Researcher: Which surface of the target does this nanobody cover?

Modeller: A mostly helical, hydrophobic patch with charged edges, on a sequence from the DNA-directed DNA polymerase of Candidatus Thermokryptus mobilis. All structures here are computed, and every effect on binding is a model's judgement of the interface, not a measurement.

Researcher: The target is: MILTMLTRYFTMLWKLYELKKVESDPKKLANSLQISQYHIKEYLYHLSKFKEAEIKNAFKYLIEADELIKTSPVDEKVVLSQMIYKIIAGGV

The starting nanobody, numbered sequentially, is: QVQLVESGGGSVQAGGSLRLSCAASGSNIRLLGTGWYRQAPGKQRELVAAILSDGSTYYADFVKGRFTISRDNAKNTVYLQMNSLKPEDTAVYYCKALFILPGGSSEVFLYWGQGTQVTVSS

In silico complex, binder last:
Amino acid sequence: MILTMLTRYFTMLWKLYELKKVESDPKKLANSLQISQYHIKEYLYHLSKFKEAEIKNAFKYLIEADELIKTSPVDEKVVLSQMIYKIIAGGV
Amino acid sequence: QVQLVESGGGSVQAGGSLRLSCAASGSNIRLLGTGWYRQAPGKQRELVAAILSDGSTYYADFVKGRFTISRDNAKNTVYLQMNSLKPEDTAVYYCKALFILPGGSSEVFLYWGQGTQVTVSS
Repeated sequence: MILTMLTRYFTMLWKLYELKKVESDPKKLANSLQISQYHIKEYLYHLSKFKEAEIKNAFKYLIEADELIKTSPVDEKVVLSQMIYKIIAGGV
Repeated sequence: QVQLVESGGGSVQAGGSLRLSCAASGSNIRLLGTGWYRQAPGKQRELVAAILSDGSTYYADFVKGRFTISRDNAKNTVYLQMNSLKPEDTAVYYCKALFILPGGSSEVFLYWGQGTQVTVSS
């Protein structure tokens, strides 16, 4: 659940990052992402806080956690906690 | 809707102490983790400490033994106790927090605070 929510969040940020290269109208951006005009404003604010590399690193941490949970006899809580830490720490 | 407010910054002499607070506003929020960062002029932001919802804590090597991160769940507030301060600790300190927002659809967001200035004079 947390892994899915974080993946959705960063996927939205990445899609918006790419769309902003060719579209600046928030109304059109919201339509392309299939979200409300209220929500696009919030995502644009959040995107402004990230460097490109920070979003890419977040995906790396999400993928690594997902692979560990699916392919290894690991404690899921420990894997998810380490993933959350890396996302918080890697946001520099 | 959700805001992070830092407080507790200020000026102090070397060897002194400060306690920073990062308060989250908003009803029905779940805090997954909070990190403190700092940024000195001309330098990149760097992690100082983090605390996760399970109580796990993490510290950057440079603050080991001098700073303590803690949480008051009743107040949705995370503290950074800074002792034995040095002039090189002078920076703007930011909190960053990962929340689950309740409502019709569960969403998670990473928020930054506005920052609080810490100045340590020799």

That is our initial template. What about Y58F+S105R+F109P? Tyr58 rests on target Tyr85, Ser105 has no steady partner, and Phe109 lies against target Tyr9, Glu42, Tyr43 and His46.

Modeller: This mutant ranks far lower. The pose shifts, Phe58 leaves target Tyr85, and Pro109 meets target Ile2 instead. Losing both aromatic contacts may unseat the binder.

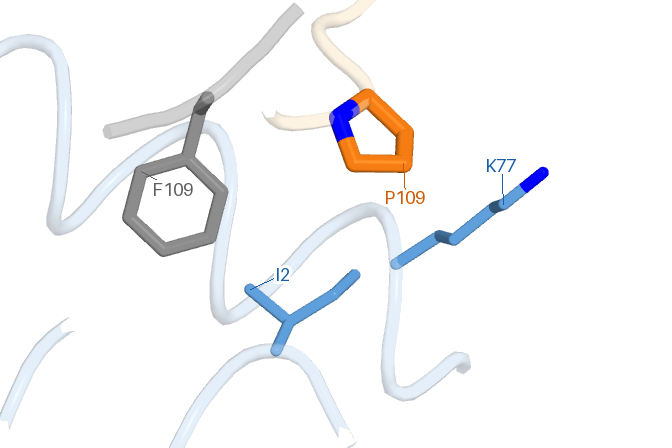
F109P with target Ile2 and Lys77, the old binder overlaid on the new pose; old side chains are gray, new ones orange and target residues blue. These views use one predicted model apiece and draw its polar contacts as dashes; the description keeps to bonds found in a majority of the models.

Researcher: And G33N+L52H+L98H+L110P? Gly33 grazes target Ile88, and the leucines cover target Ser81 and Tyr85, Leu6 and Ile88, and Tyr9 and Phe50, respectively.

Modeller: It underperforms badly in silico, with no reliable pose. Polar groups may suit this greasy patch poorly, and proline lacks the backbone NH available to Leu110, whose main chain bonds to target Tyr9 and His46.

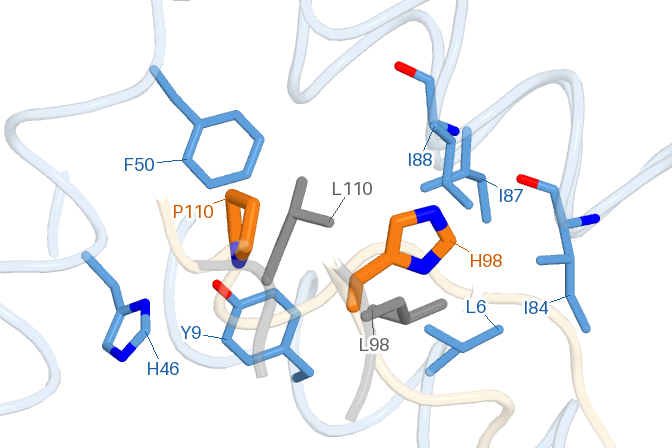
L110P and L98H, overlaid on the template's pose, with target Tyr9, Phe50 and Ile88.

Researcher: L52F+Y58V+L98M+Y111S? Besides those contacts at 52, 58 and 98, Tyr111 hydrogen-bonds to target Glu42 and leans on His46.

Modeller: It is predicted to weaken binding greatly. No convincing placement emerges, so hydrophobicity at 52, 58 and 98 may not suffice without the matching shape.

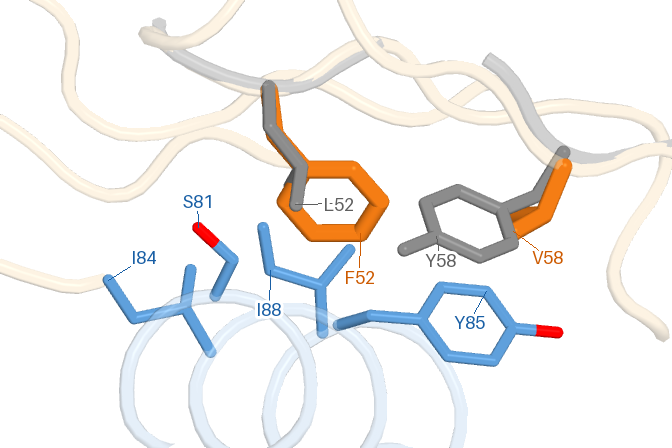
L52F and Y58V, overlaid on the template's pose, with target Ser81 and Tyr85.

Researcher: How does A50F+Y58M+I100W+V108F fare? Ala50 and Tyr58 touch target Tyr85, Ile100 touches target Met5, and Val108 both Met5 and Leu6.

Modeller: It ranks much lower, and its pose is uncertain. Three new rings could overcrowd the interface.

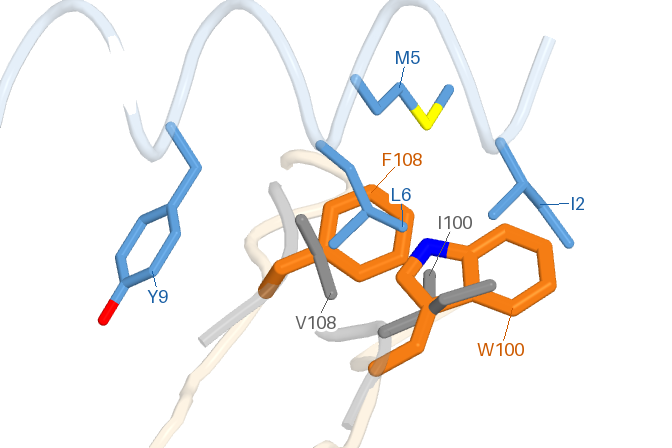
V108F and I100W with target Met5 and Leu6.

Researcher: Y58H+K96R+S105R? Tyr58 sits on target Tyr85, Lys96 bonds to target Ile88's backbone, and Ser105 is unengaged.

Modeller: This one ranks higher and becomes the template. His58 stays on target Tyr85, while Arg96 keeps its bond and adds a salt bridge to target Glu54. That longer reach plausibly helps, whereas Arg105 lies against the like-charged target Arg8.

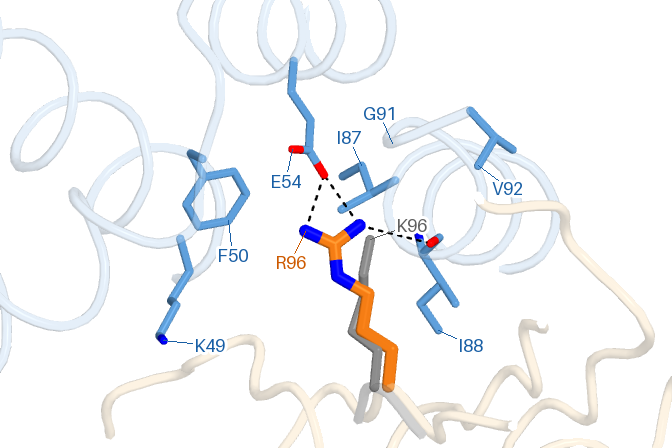
K96R with target Glu54 and Ile88.

Researcher: R30K+L98D+F109L+Y111K? Arg30 brushes target Ile2, Leu98 now spans target Leu6, Ile84 and Ile88, and Phe109 and Tyr111 share target Glu42 and His46.

Modeller: Predicted binding weakens sharply, leaving no dependable pose. Burying aspartate among three hydrophobic side chains is a likely cost.

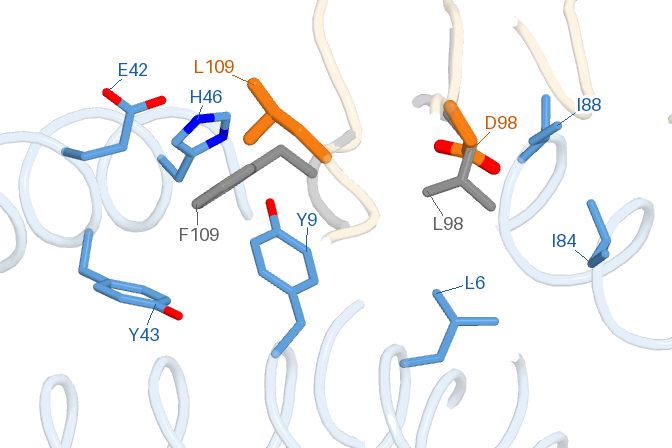
F109L and L98D, overlaid on the template's pose, with target Leu6, Tyr9 and Ile88.

Researcher: L31I+S56R+S106P+Y111Q? Leu31 has no regular contact, Ser56 skims target Ser81, Ser106's backbone bonds to target Arg8, and Tyr111 holds target Glu42 and His46.

Modeller: It outperforms the template in silico and replaces it. Pro106 keeps the backbone bond, Arg56 skims target Val78 and Ser81, and Gln111 gives up Glu42. The contacts don't explain the gain, though proline may stiffen CDR3 usefully.

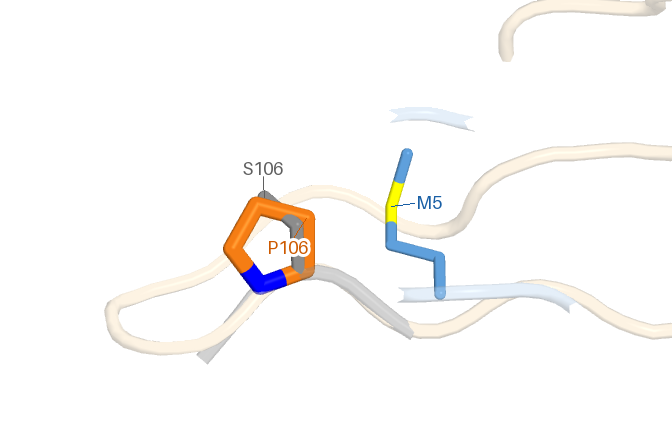
S106P with target Met5.

Researcher: L52P+R56L+E107D? Leu52 covers target Ser81 and Tyr85, while Arg56 grazes target Val78 and Ser81, and Glu107 target Tyr43.

Modeller: The ranking is about level, so the template stays. Pro52 preserves both contacts and Asp107 pairs with target Arg8, but binder residues 109 and 110 loosen their hold on target Tyr9, perhaps cancelling any benefit.

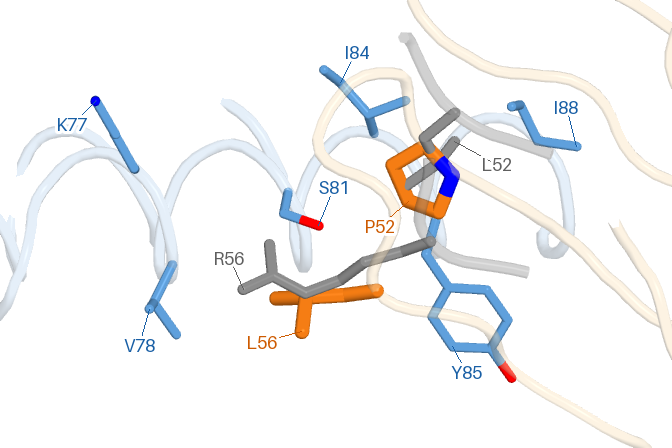
L52P and R56L with target Val78, Ser81 and Tyr85.

Researcher: R56I+G104S+F109P+Q111Y? Arg56 is peripheral, Gly104 is free, Phe109 lies on target Tyr9 and His46, and Gln111 just reaches His46.

Modeller: It ranks far lower, although Pro109 retains both partners and Tyr111 regains target Glu42. Packing on target Tyr9, Ile84 and Ile88 thins elsewhere, so proline may distort the loop.

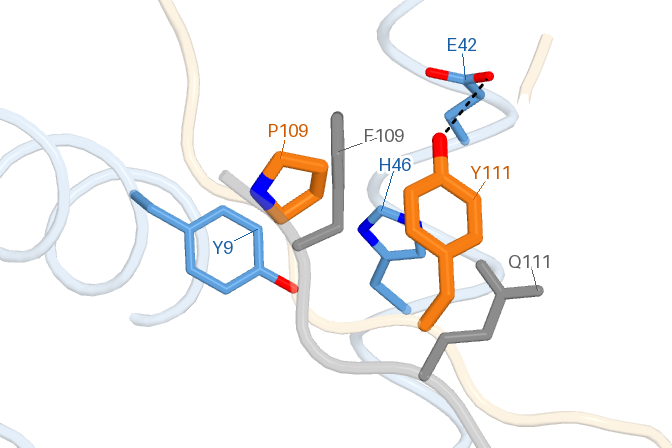
F109P and Q111Y with target Tyr9, Glu42 and His46.

Researcher: L32F+R96Y+L98P? Leu32 touches target Ile2, Arg96 pairs with target Glu54, and Leu98 spans target Leu6, Ile84 and Ile88.

Modeller: The mutant underperforms heavily in silico, in a shifted pose. Phe32 keeps its partner, but Tyr96 trades the salt bridge for packing on target Ile84 and Ile88, and Pro98 retains only Ile84. Both losses probably matter.

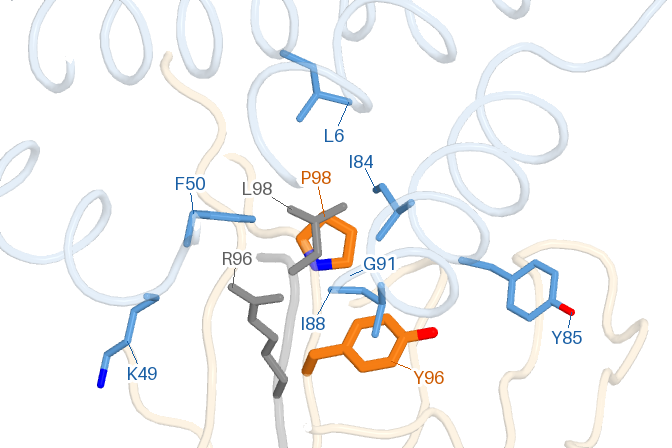
R96Y and L98P with target Leu6, Ile84 and Ile88.

Researcher: L52D+D54N+E107N+F109V? Leu52 and Asp54 share target Ser81, Glu107 brushes target Tyr43, and Phe109 covers target Tyr9 and His46.

Modeller: Predicted binding is essentially unchanged, and the template stands. Asp52 takes over the hydrogen bond to Ser81, Asn107 meets target Met5, and Val109 keeps both partners. Position 109 apparently needs no ring.

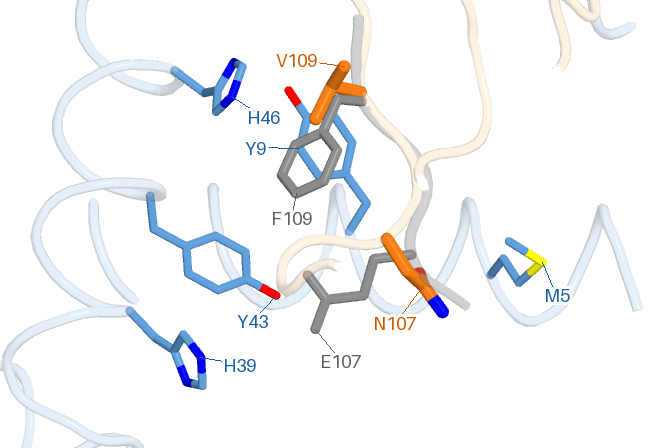
F109V and E107N with target Met5, Tyr9 and His46.

Researcher: I29F+E107R+V108I? Ile29 has no stable partner, Glu107 hardly reaches target Tyr43, and Val108 sits on target Met5, Leu6 and Tyr9.

Modeller: It is predicted to strengthen binding and becomes the template. Arg107 forms a salt bridge with target Glu42, Ile108 holds Met5 and Leu6, and Phe29 stays unengaged. The charge reversal is a plausible cause, though it isn't tested alone.

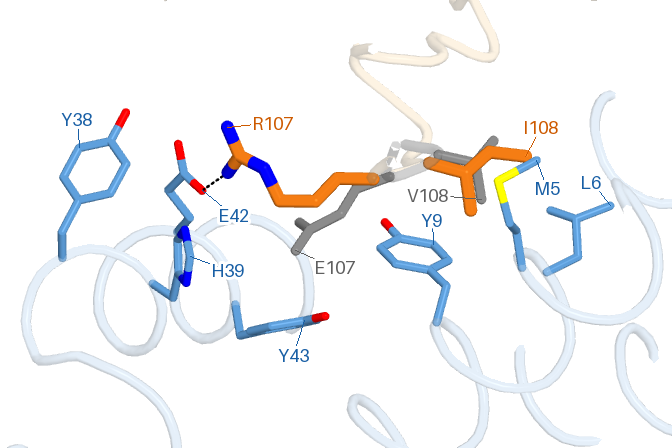
V108I and E107R with target Met5, Leu6 and Glu42.

Researcher: A50G+D54A+H58Y+I108V? Ala50 and His58 flank target Tyr85, Asp54 bonds to target Ser81, and Ile108 covers target Met5 and Leu6.

Modeller: This ranks lower. Tyr58 and Val108 maintain their contacts, but Gly50 and Ala54 make none, suggesting that the lost methyl and hydrogen bond contributed.

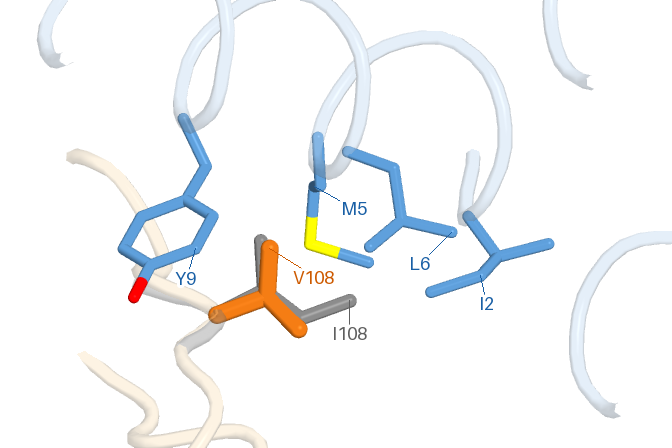
I108V with target Met5, Leu6 and Tyr9.

Researcher: L52Y+H58W+L110F? Leu52 and His58 lie on target Tyr85, and Leu110 sits against target Phe50 and Ile88, its backbone bonding to Tyr9 and His46.

Modeller: A large weakening of binding is predicted. Phe110 adds target Phe10 and Ile87 but loses the His46 bond, Tyr52 moves to target Ile84, and binder Leu98 leaves Ile88. Bigger rings may wedge the surfaces apart.

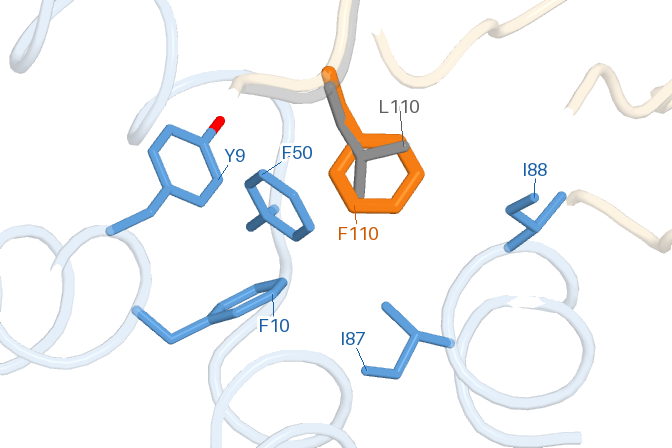
L110F with target Phe10, Phe50 and Ile87.

Researcher: L32Y+G35A+R96G+L110Y? Leu32 touches target Ile2 and Ile84, Gly35 grazes target Ile88, Arg96 links target Glu54 and Ile88, and Leu110 rests on target Phe50 and Ile88.

Modeller: It ranks far lower and cannot be placed with confidence. Glycine forfeits the salt bridge, and the tyrosines may be too bulky.

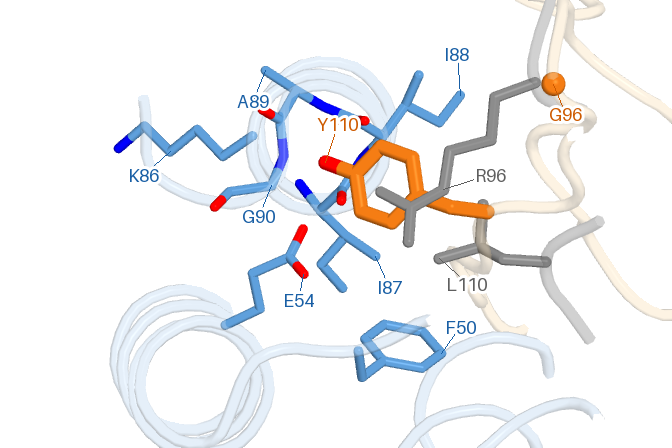
L110Y and R96G, overlaid on the template's pose, with target Phe50, Glu54 and Ile88.

Researcher: G33L+L52Y+I100V? Gly33 skims target Ile88, Leu52 covers target Ser81 and Tyr85, and Ile100 brushes target Ile2 and Met5.

Modeller: It underperforms in silico. Leu33 reaches target Ile84 and Ile88, and Tyr52 bonds to Ser81's backbone, but Val100 loses touch. Binder residues 50 and 52 leave Tyr85 and Asp54 loses its bond, so the added bulk probably displaces CDR2.

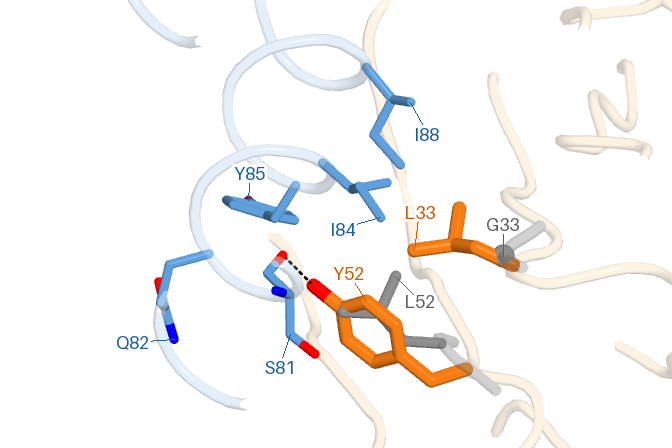
L52Y and G33L with target Ser81, Ile84 and Ile88.

Researcher: Which design is best overall?

Modeller: The template carrying I29F+L31I+S56R+Y58H+K96R+S105R+S106P+E107R+V108I+Y111Q ranks far higher than the start, with a confidently predicted interface.

Its sequence is: QVQLVESGGGSVQAGGSLRLSCAASGSNFRILGTGWYRQAPGKQRELVAAILSDGRTHYADFVKGRFTISRDNAKNTVYLQMNSLKPEDTAVYYCRALFILPGGRPRIFLQWGQGTQVTVSS

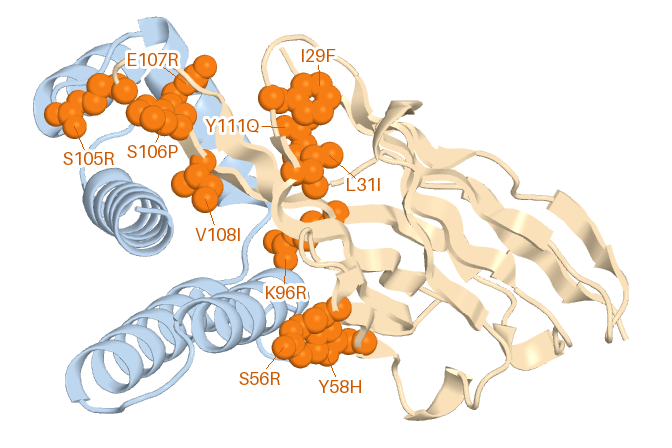
The final complex, with the target pale blue, the binder pale orange and side chains that differ from the start as orange spheres.

Researcher: What does this target want from a binder?

Modeller: The predictions favor a snug aliphatic core: Leu98 on target Leu6, Ile84 and Ile88, Leu110 on target Phe50 and Ile88, Leu32 on target Ile2 and Ile84, and Ile108 on target Met5 and Leu6. Phenylalanine or valine at 109 covers target Tyr9 and His46, while Leu47, Ala50, Leu52 and His58 surround target Tyr85.

At the edges, they favor arginines at 96 and 107 facing target Glu54 and Glu42, a hydrogen-bond partner for target Ser81, and binder Tyr37 bonding to the backbone of target Ile88 and Ala89.

They disfavor replacing Leu98, Leu110 or Arg96, putting proline at 109, and adding aromatic rings at 32 or 52. Since replacements always come in groups, each of these preferences is an inference.